The target was a pyridoxamine 5'-phosphate oxidase family protein from Streptomyces.

Target sequence: MPLDEAECRRLLGTHGVGRIAVFTSEGPSVLPVNYMTAGPAIAFRTAADTAAARAGGTEAAFEVDHIDDVTAEGWSVQAVGLLEAVTDPDERQNLVVTARTHPWAGGIRVHWMKLTPVRLTGRRVVHG

Starting minibinder: SSVERVRLEGDLADALRAAATVLAHAMASPPARAYPGERLELEFVIRTPEGERVYRFRNPPARQ

In silico complex, binder last:
């Protein structure tokens, strides 16, 4: 059962755990990310030597879901958009202040990325 | 599961960007790929003046 954009935004919430799919000269990769929302964008921290950090300037996909392991019911939300490094100092500072996620590289000098969705889709998931 | 083959030609940088777009849109497809046992499998064949590159992708299960 498809969700409209407003419900997708509500389910994304302010933060969570999702995954990002990228494609670099090394090929395709899927990486877990602790994300937060920043206006329309989905932002996350990553280490500089990851595929996600190297994939800036390309389109990427983001996905988050919450599916009950027993009932197989829940929801999923997907976004497609341009993945970029966050280079603006004020934008970076705002992300740092609001961040509740764990550092992926274990330091405060991590690489912030954002995905700005051009397409946001989602659905209710029922057992099948 | 099914394997979709994607053929791209041209300059390497452009072909990699196109591959990223194809992967992104495939990953955003309906959530049958979000469950164990349902997998997105793609094979990218990229032909450039320098040669051919083949990449295979298999979407990991949602809860790895």
């Amino acid at each position: 059962m498809p969700l409209d954009e407003a419900e997708c935004r509500r389910l994304l919430g302010t933060h969570g755990v999702g995954r990002i799919a990228v494609f670099t000269s090394e090929g395709p990769s899927v990486l877990p990310v602790n994300y937060m929302t920043a206006g329309p964008a989905i932002a996350f921290r990553t280490a500089a030597d990851t595929a996600a950090a190297r994939a800036g300037g390309t389109e990427a996909a983001f996905e988050v879901d919450h599916i009950d392991d027993v009932t197989a019911e829940g929801w999923s939300v997907q976004a497609v958009g341009l993945l970029e490094a966050v280079t603006d100092p004020d934008e970076r500072q705002n992300l740092v202040v609001t961040a509740r996620t764990h550092p992926w590289a274990g330091g405060i000098r991590v690489h912030w990325m954002k995905l700005t969705p051009v397409r946001l889709t989602g659905r209710r998931v029922v057992h099948g | 599961s099914s394997v979709e083959r994607v053929r791209l030609e041209g300059d390497l940088a452009d072909a990699l960007r196109a591959a990223a777009t194809v992967l992104a849109h495939a990953m955003a497809s309906p959530p049958a790929r979000a469950y164990p046992g349902e997998r997105l499998e793609l094979e990218f064949v990229i032909r450039t003046p320098e040669g051919e590159r083949v990449y295979r992708f298999r979407n990991p299960p949602a809860r790895q």

All structures and outcomes here were predicted by computer, and none was measured in the lab.

The first step was Y55N, on the binder's third strand. The tyrosine lay against target residues F23, S25, E26, G27 and P28, and hydrogen-bonded to the backbone of S25. Predicted affinity was far lower than for the starting design, which remained the baseline. The variant had no reliable placement on the target, probably because asparagine was too small to cover this loop.

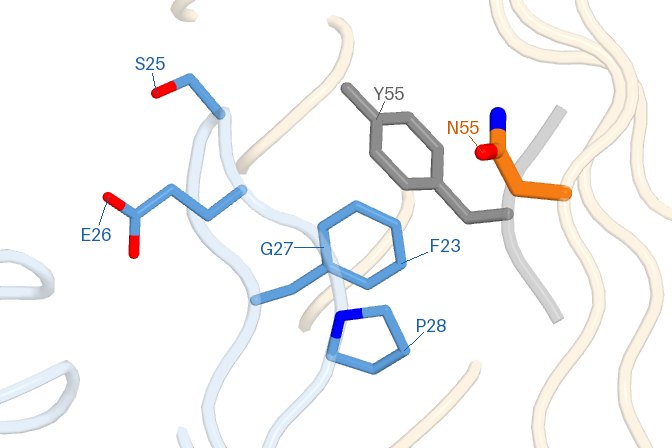
Y55N laid onto the earlier pose, with the old side chain gray, the new one orange, and target residues F23, S25, E26, G27 and P28 blue. Only one of the repeated predictions is pictured each time, with dashes for its possible hydrogen bonds; the description keeps to bonds found in a majority of the models.

Next came A19Y, in the first helix, where the alanine rested on the target's F23. This mutation was expected to hurt badly, and no convincing complex emerged. A space that suited a methyl group likely had no room for an aromatic ring.

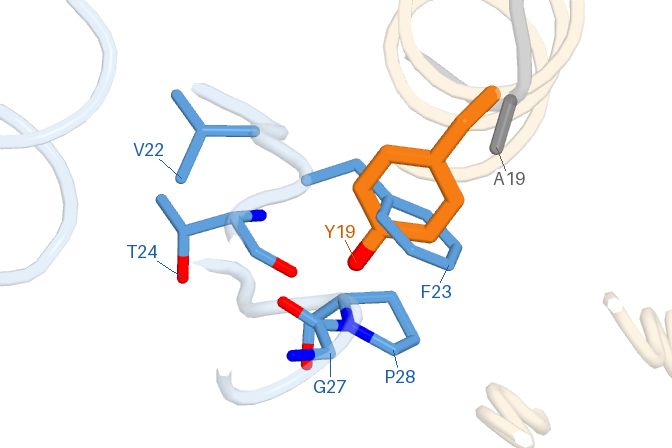
A19Y on the earlier pose, near target residues V22, F23 and P28.

L16T changed a leucine one turn away that touched the target's F23 and S25. It scored far below the baseline, with no clear binding position. Shorter and more polar, threonine probably could not replace the leucine's hydrophobic contact.

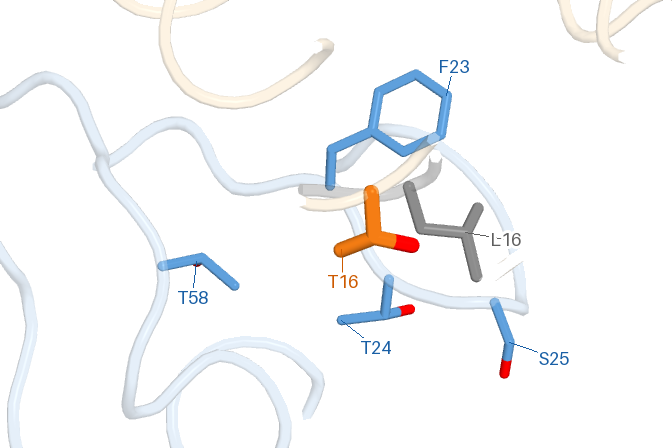
L16T on the earlier pose, with target residues F23, T24, S25 and T58.

Step four paired M27N with Y35W. The helix methionine sat against the target's A21, and the loop tyrosine against its V125. The pair was predicted to destabilize the complex severely, leaving the binder's position uncertain. Either a polar amide on a nonpolar patch or extra bulk in the loop could have been responsible.

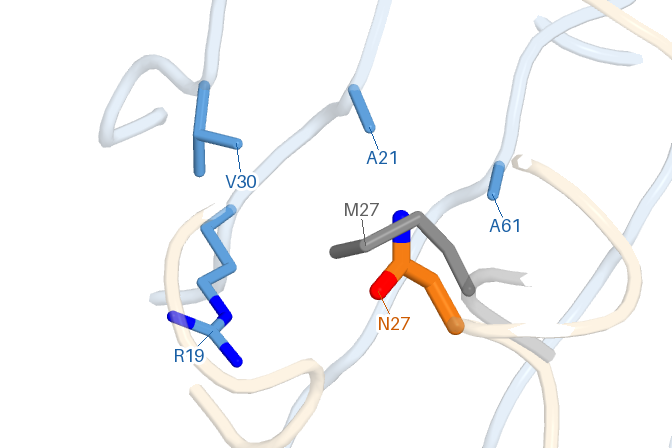
M27N on the earlier pose, among target residues R19, A21, V30 and A61.

L16F and F57W then enlarged the leucine on the target's F23 and S25 and a third-strand phenylalanine on its P28 and V30. Predicted affinity was much lower. F16 now met target F23 and T24, while W57 kept only P28. Elsewhere, binder A24, Y55 and P60 lost touch with target E59, S25 and V30, respectively, suggesting that the larger rings had nudged the binder out of its seat.

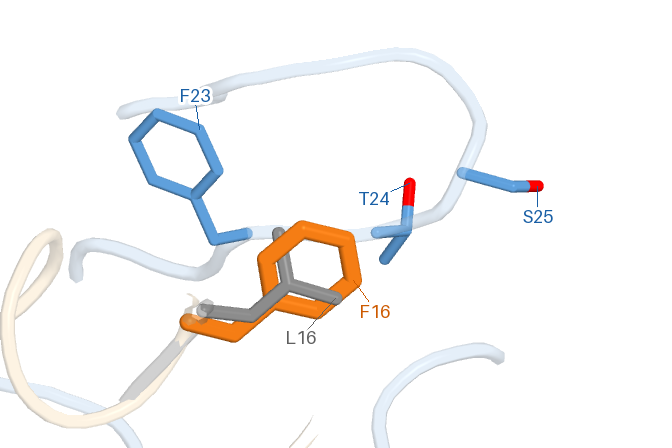
L16F with the old binder laid onto the new pose, beside target residues F23, T24 and S25.

Step six, A62R, replaced a loop alanine that only grazed the target's R19 and D65. It was predicted to boost binding and became the new baseline. The arginine lay against D65 and formed a salt bridge with it, although binder A24 lost contact with target E59. A long, positive side chain apparently made use of a negative charge that alanine could not engage.

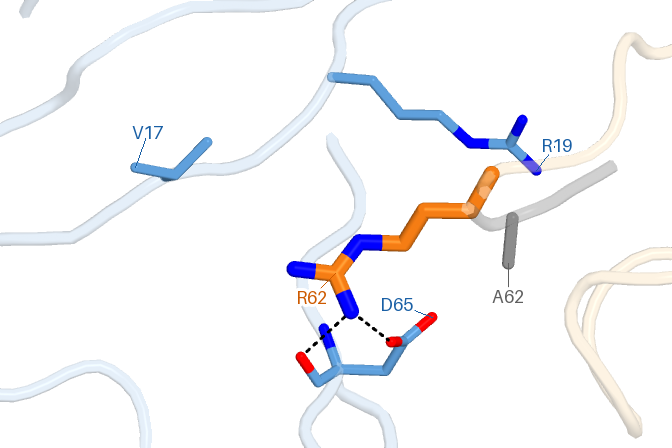
A62R with target residues V17, R19 and D65.

With R62 carried forward, N59V altered a loop asparagine that hydrogen-bonded to the target's R19. The variant scored far below the baseline and could not be placed with confidence. Valine's side chain could not make that bond, and its branching may also have disturbed the loop's shape.

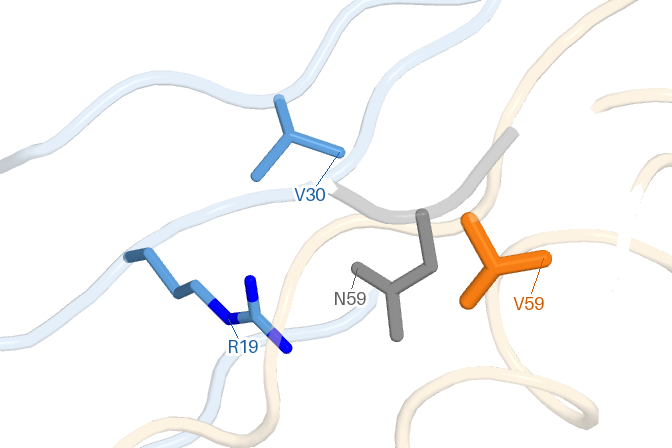
N59V on the earlier pose, next to target residues R19 and V30.

Step eight combined A19V, at the alanine on target F23, with P60D. That loop proline touched the target's V30 and bonded to its R19 through the backbone. Together they were expected to hurt greatly, and no dependable arrangement was found. Valine may have crowded F23, or aspartate may have cost the loop its stiffness and a nonpolar contact.

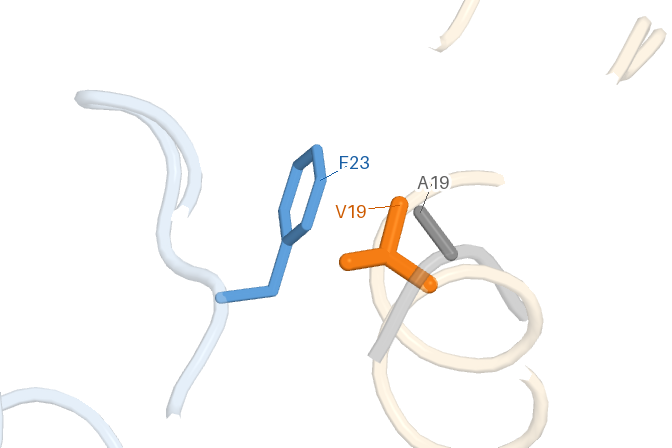
A19V on the earlier pose, with target residue F23.

L16I and A19G changed two helix residues that shared the target's F23, the leucine also reaching S25. They were predicted to diminish binding sharply, with no well-defined complex. Isoleucine's different branching might have fitted poorly, while glycine removed a methyl group and could have loosened the helix.

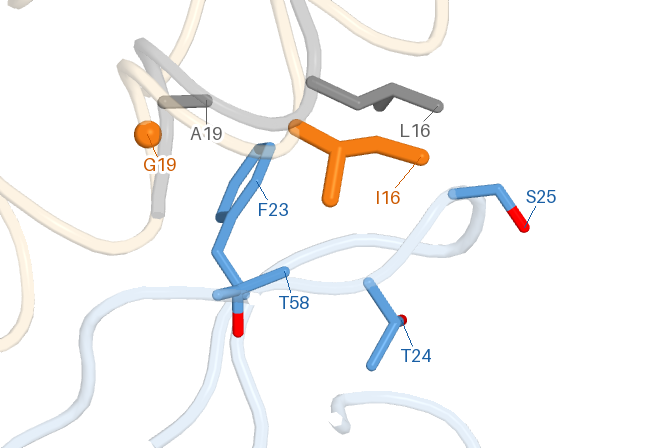
L16I and A19G with target residues F23, T24, S25 and T58.

In step ten, P36K replaced a loop proline on the target's I67, and Y55T replaced the tyrosine spanning its F23 and S25 through P28. Predicted affinity came out far lower, and the binder's placement was unresolved. Losing the tyrosine could have been enough, as with Y55N, but the lysine's share was unknown.

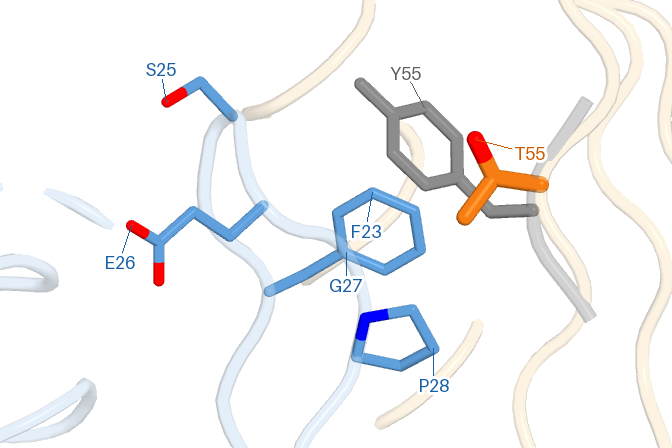
Y55T on the earlier pose, along target residues F23 and S25 through P28.

L23I and F57Q followed. The helix leucine touched the target's F23 and P28, and the phenylalanine its P28 and V30. This design scored far below the baseline and gave no trustworthy interface. Reshaping one side chain and making the other polar plausibly spoiled the hydrophobic cover over P28, though neither was tested alone.

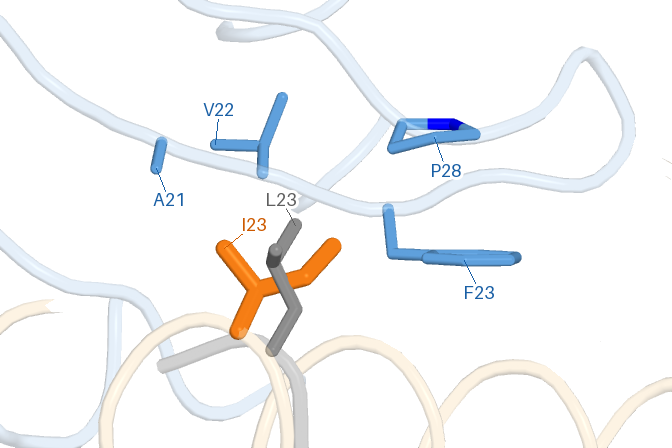
L23I on the earlier pose, near target residues A21, V22, F23 and P28.

Y55H put a different ring in place of the tyrosine that covered the target's F23 and neighboring loop and bonded to the S25 backbone. The swap was predicted to destabilize the complex strongly, and no clear docking resulted. Aromatic character alone seemed insufficient: like asparagine and threonine, histidine lacked tyrosine's broad face and far-reaching hydroxyl.

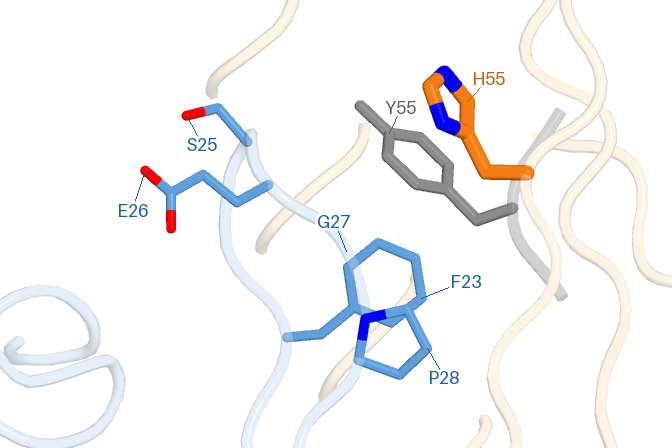
Y55H on the earlier pose, with target residues F23 and S25 through P28.

Step thirteen brought A28M and R33W. The alanine, in the first helix, just brushed the target's Q78, V80 and T121. The arginine, in the second helix, sat near another positive charge, the target's R123. Predicted affinity was higher, and both mutations joined R62 in the baseline.

M28 stretched across target Q78, A79, V80, R119 and T121. W33 settled against target R19, A21, V30, A61 and E63, with a backbone hydrogen bond to R19. Binder A24, P30 and R62 also gained contacts with target E59, R123 and I67, respectively. Better coverage of the target's strands and relief of charge repulsion probably contributed, but neither mutation could be credited separately. Binder N59 and P60 lost their hydrogen bonds to R19, so those bonds were apparently dispensable in this setting.

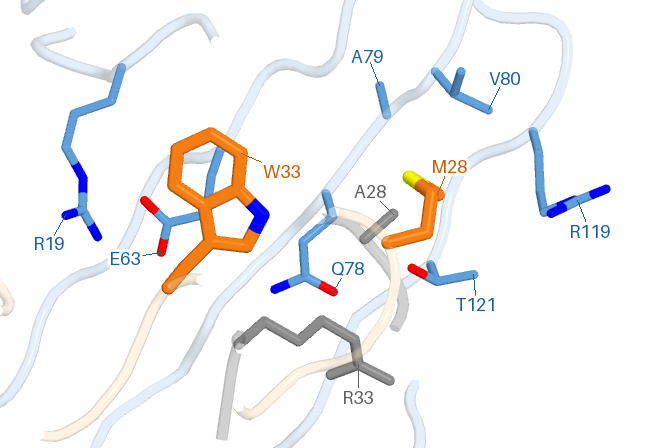
R33W and A28M with target residues R19, E63, Q78, A79, V80, R119 and T121.

On that baseline, R17L replaced a first-helix arginine that skimmed the target's G57 and T58. It was expected to hurt considerably. The leucine rested on T58, while binder W33 lost contact with target A21. These small shifts did not explain so large a drop.

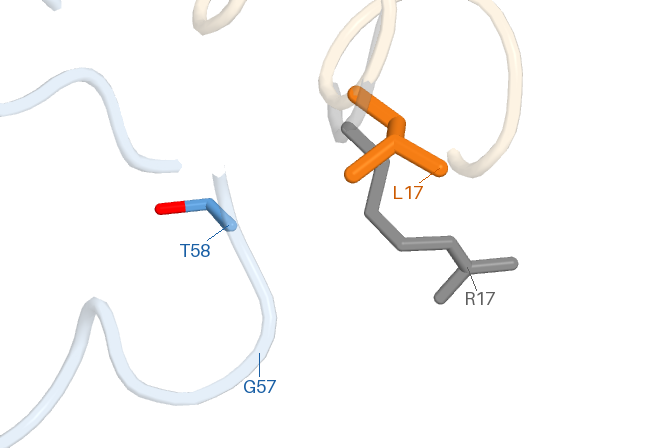
R17L beside target residues G57 and T58.

T21I and R63I came together. The helix threonine touched and hydrogen-bonded to the target's E59, while the loop arginine hardly reached its R19. The pair was predicted to diminish binding greatly. I21 still touched E59 but could not bond to it, and I63 found no consistent partner. Binder H25 also lost its bond to E59, and A20 and W33 parted from target T58 and A21. Depriving the glutamate of polar partners was a plausible cause, although R63I could have contributed.

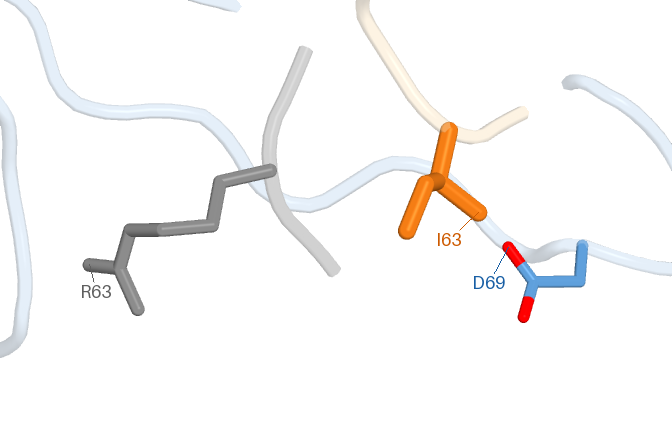
R63I with the old binder laid onto the new pose, showing target residue D69.

P30E changed the second-helix proline that leaned on the target's R123. It scored far below the baseline, with no credible bound structure. Although glutamate could in principle have paired with the arginine, proline's compact ring or its hold on the backbone may have mattered more.

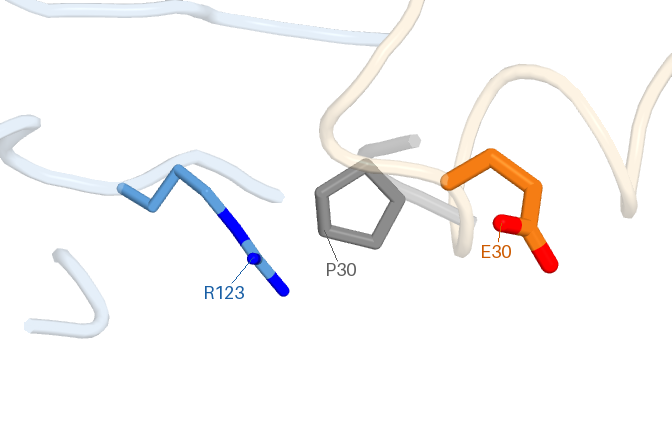
P30E with target residue R123.

The best design was the one from step thirteen, carrying A28M, R33W and A62R. It scored far above the starting design, and its interface was predicted with confidence.

Final minibinder: SSVERVRLEGDLADALRAAATVLAHAMMSPPAWAYPGERLELEFVIRTPEGERVYRFRNPPRRQ

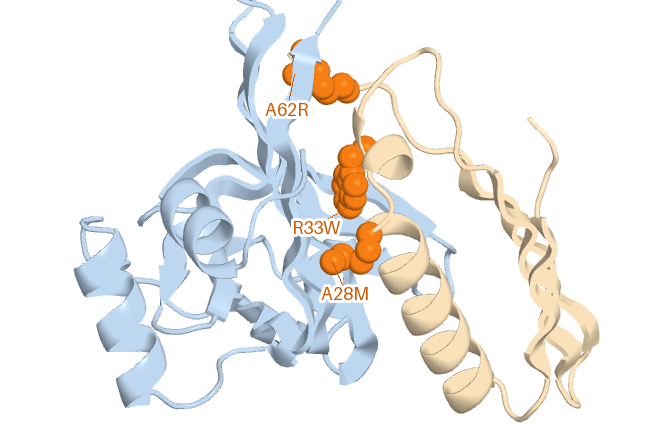
The final complex, with the target pale blue, the binder pale orange, and the side chains of M28, W33 and R62 as orange spheres.

The predictions favored a close fit around the target's F23 and P28: leucine at binder position 16, a small alanine at 19 and tyrosine at 55, supported by nonpolar L23, F44 and F57. Across the target's strands they favored the large side chains of M28 and W33 as a pair, alongside M27 and a proline at 30. The preferred polar contacts were hydrogen bonds from binder T21 and H25 to target E59, and a salt bridge from binder R62 to target D65.

The changes to avoid, according to the predictions, were shrinking binder Y55, adding a bulky ring at 19, putting a short polar residue at 16, and trading P30 for glutamate. Extra hydrophobicity was no general recipe either, since both R17L and N59V left predicted affinity far lower.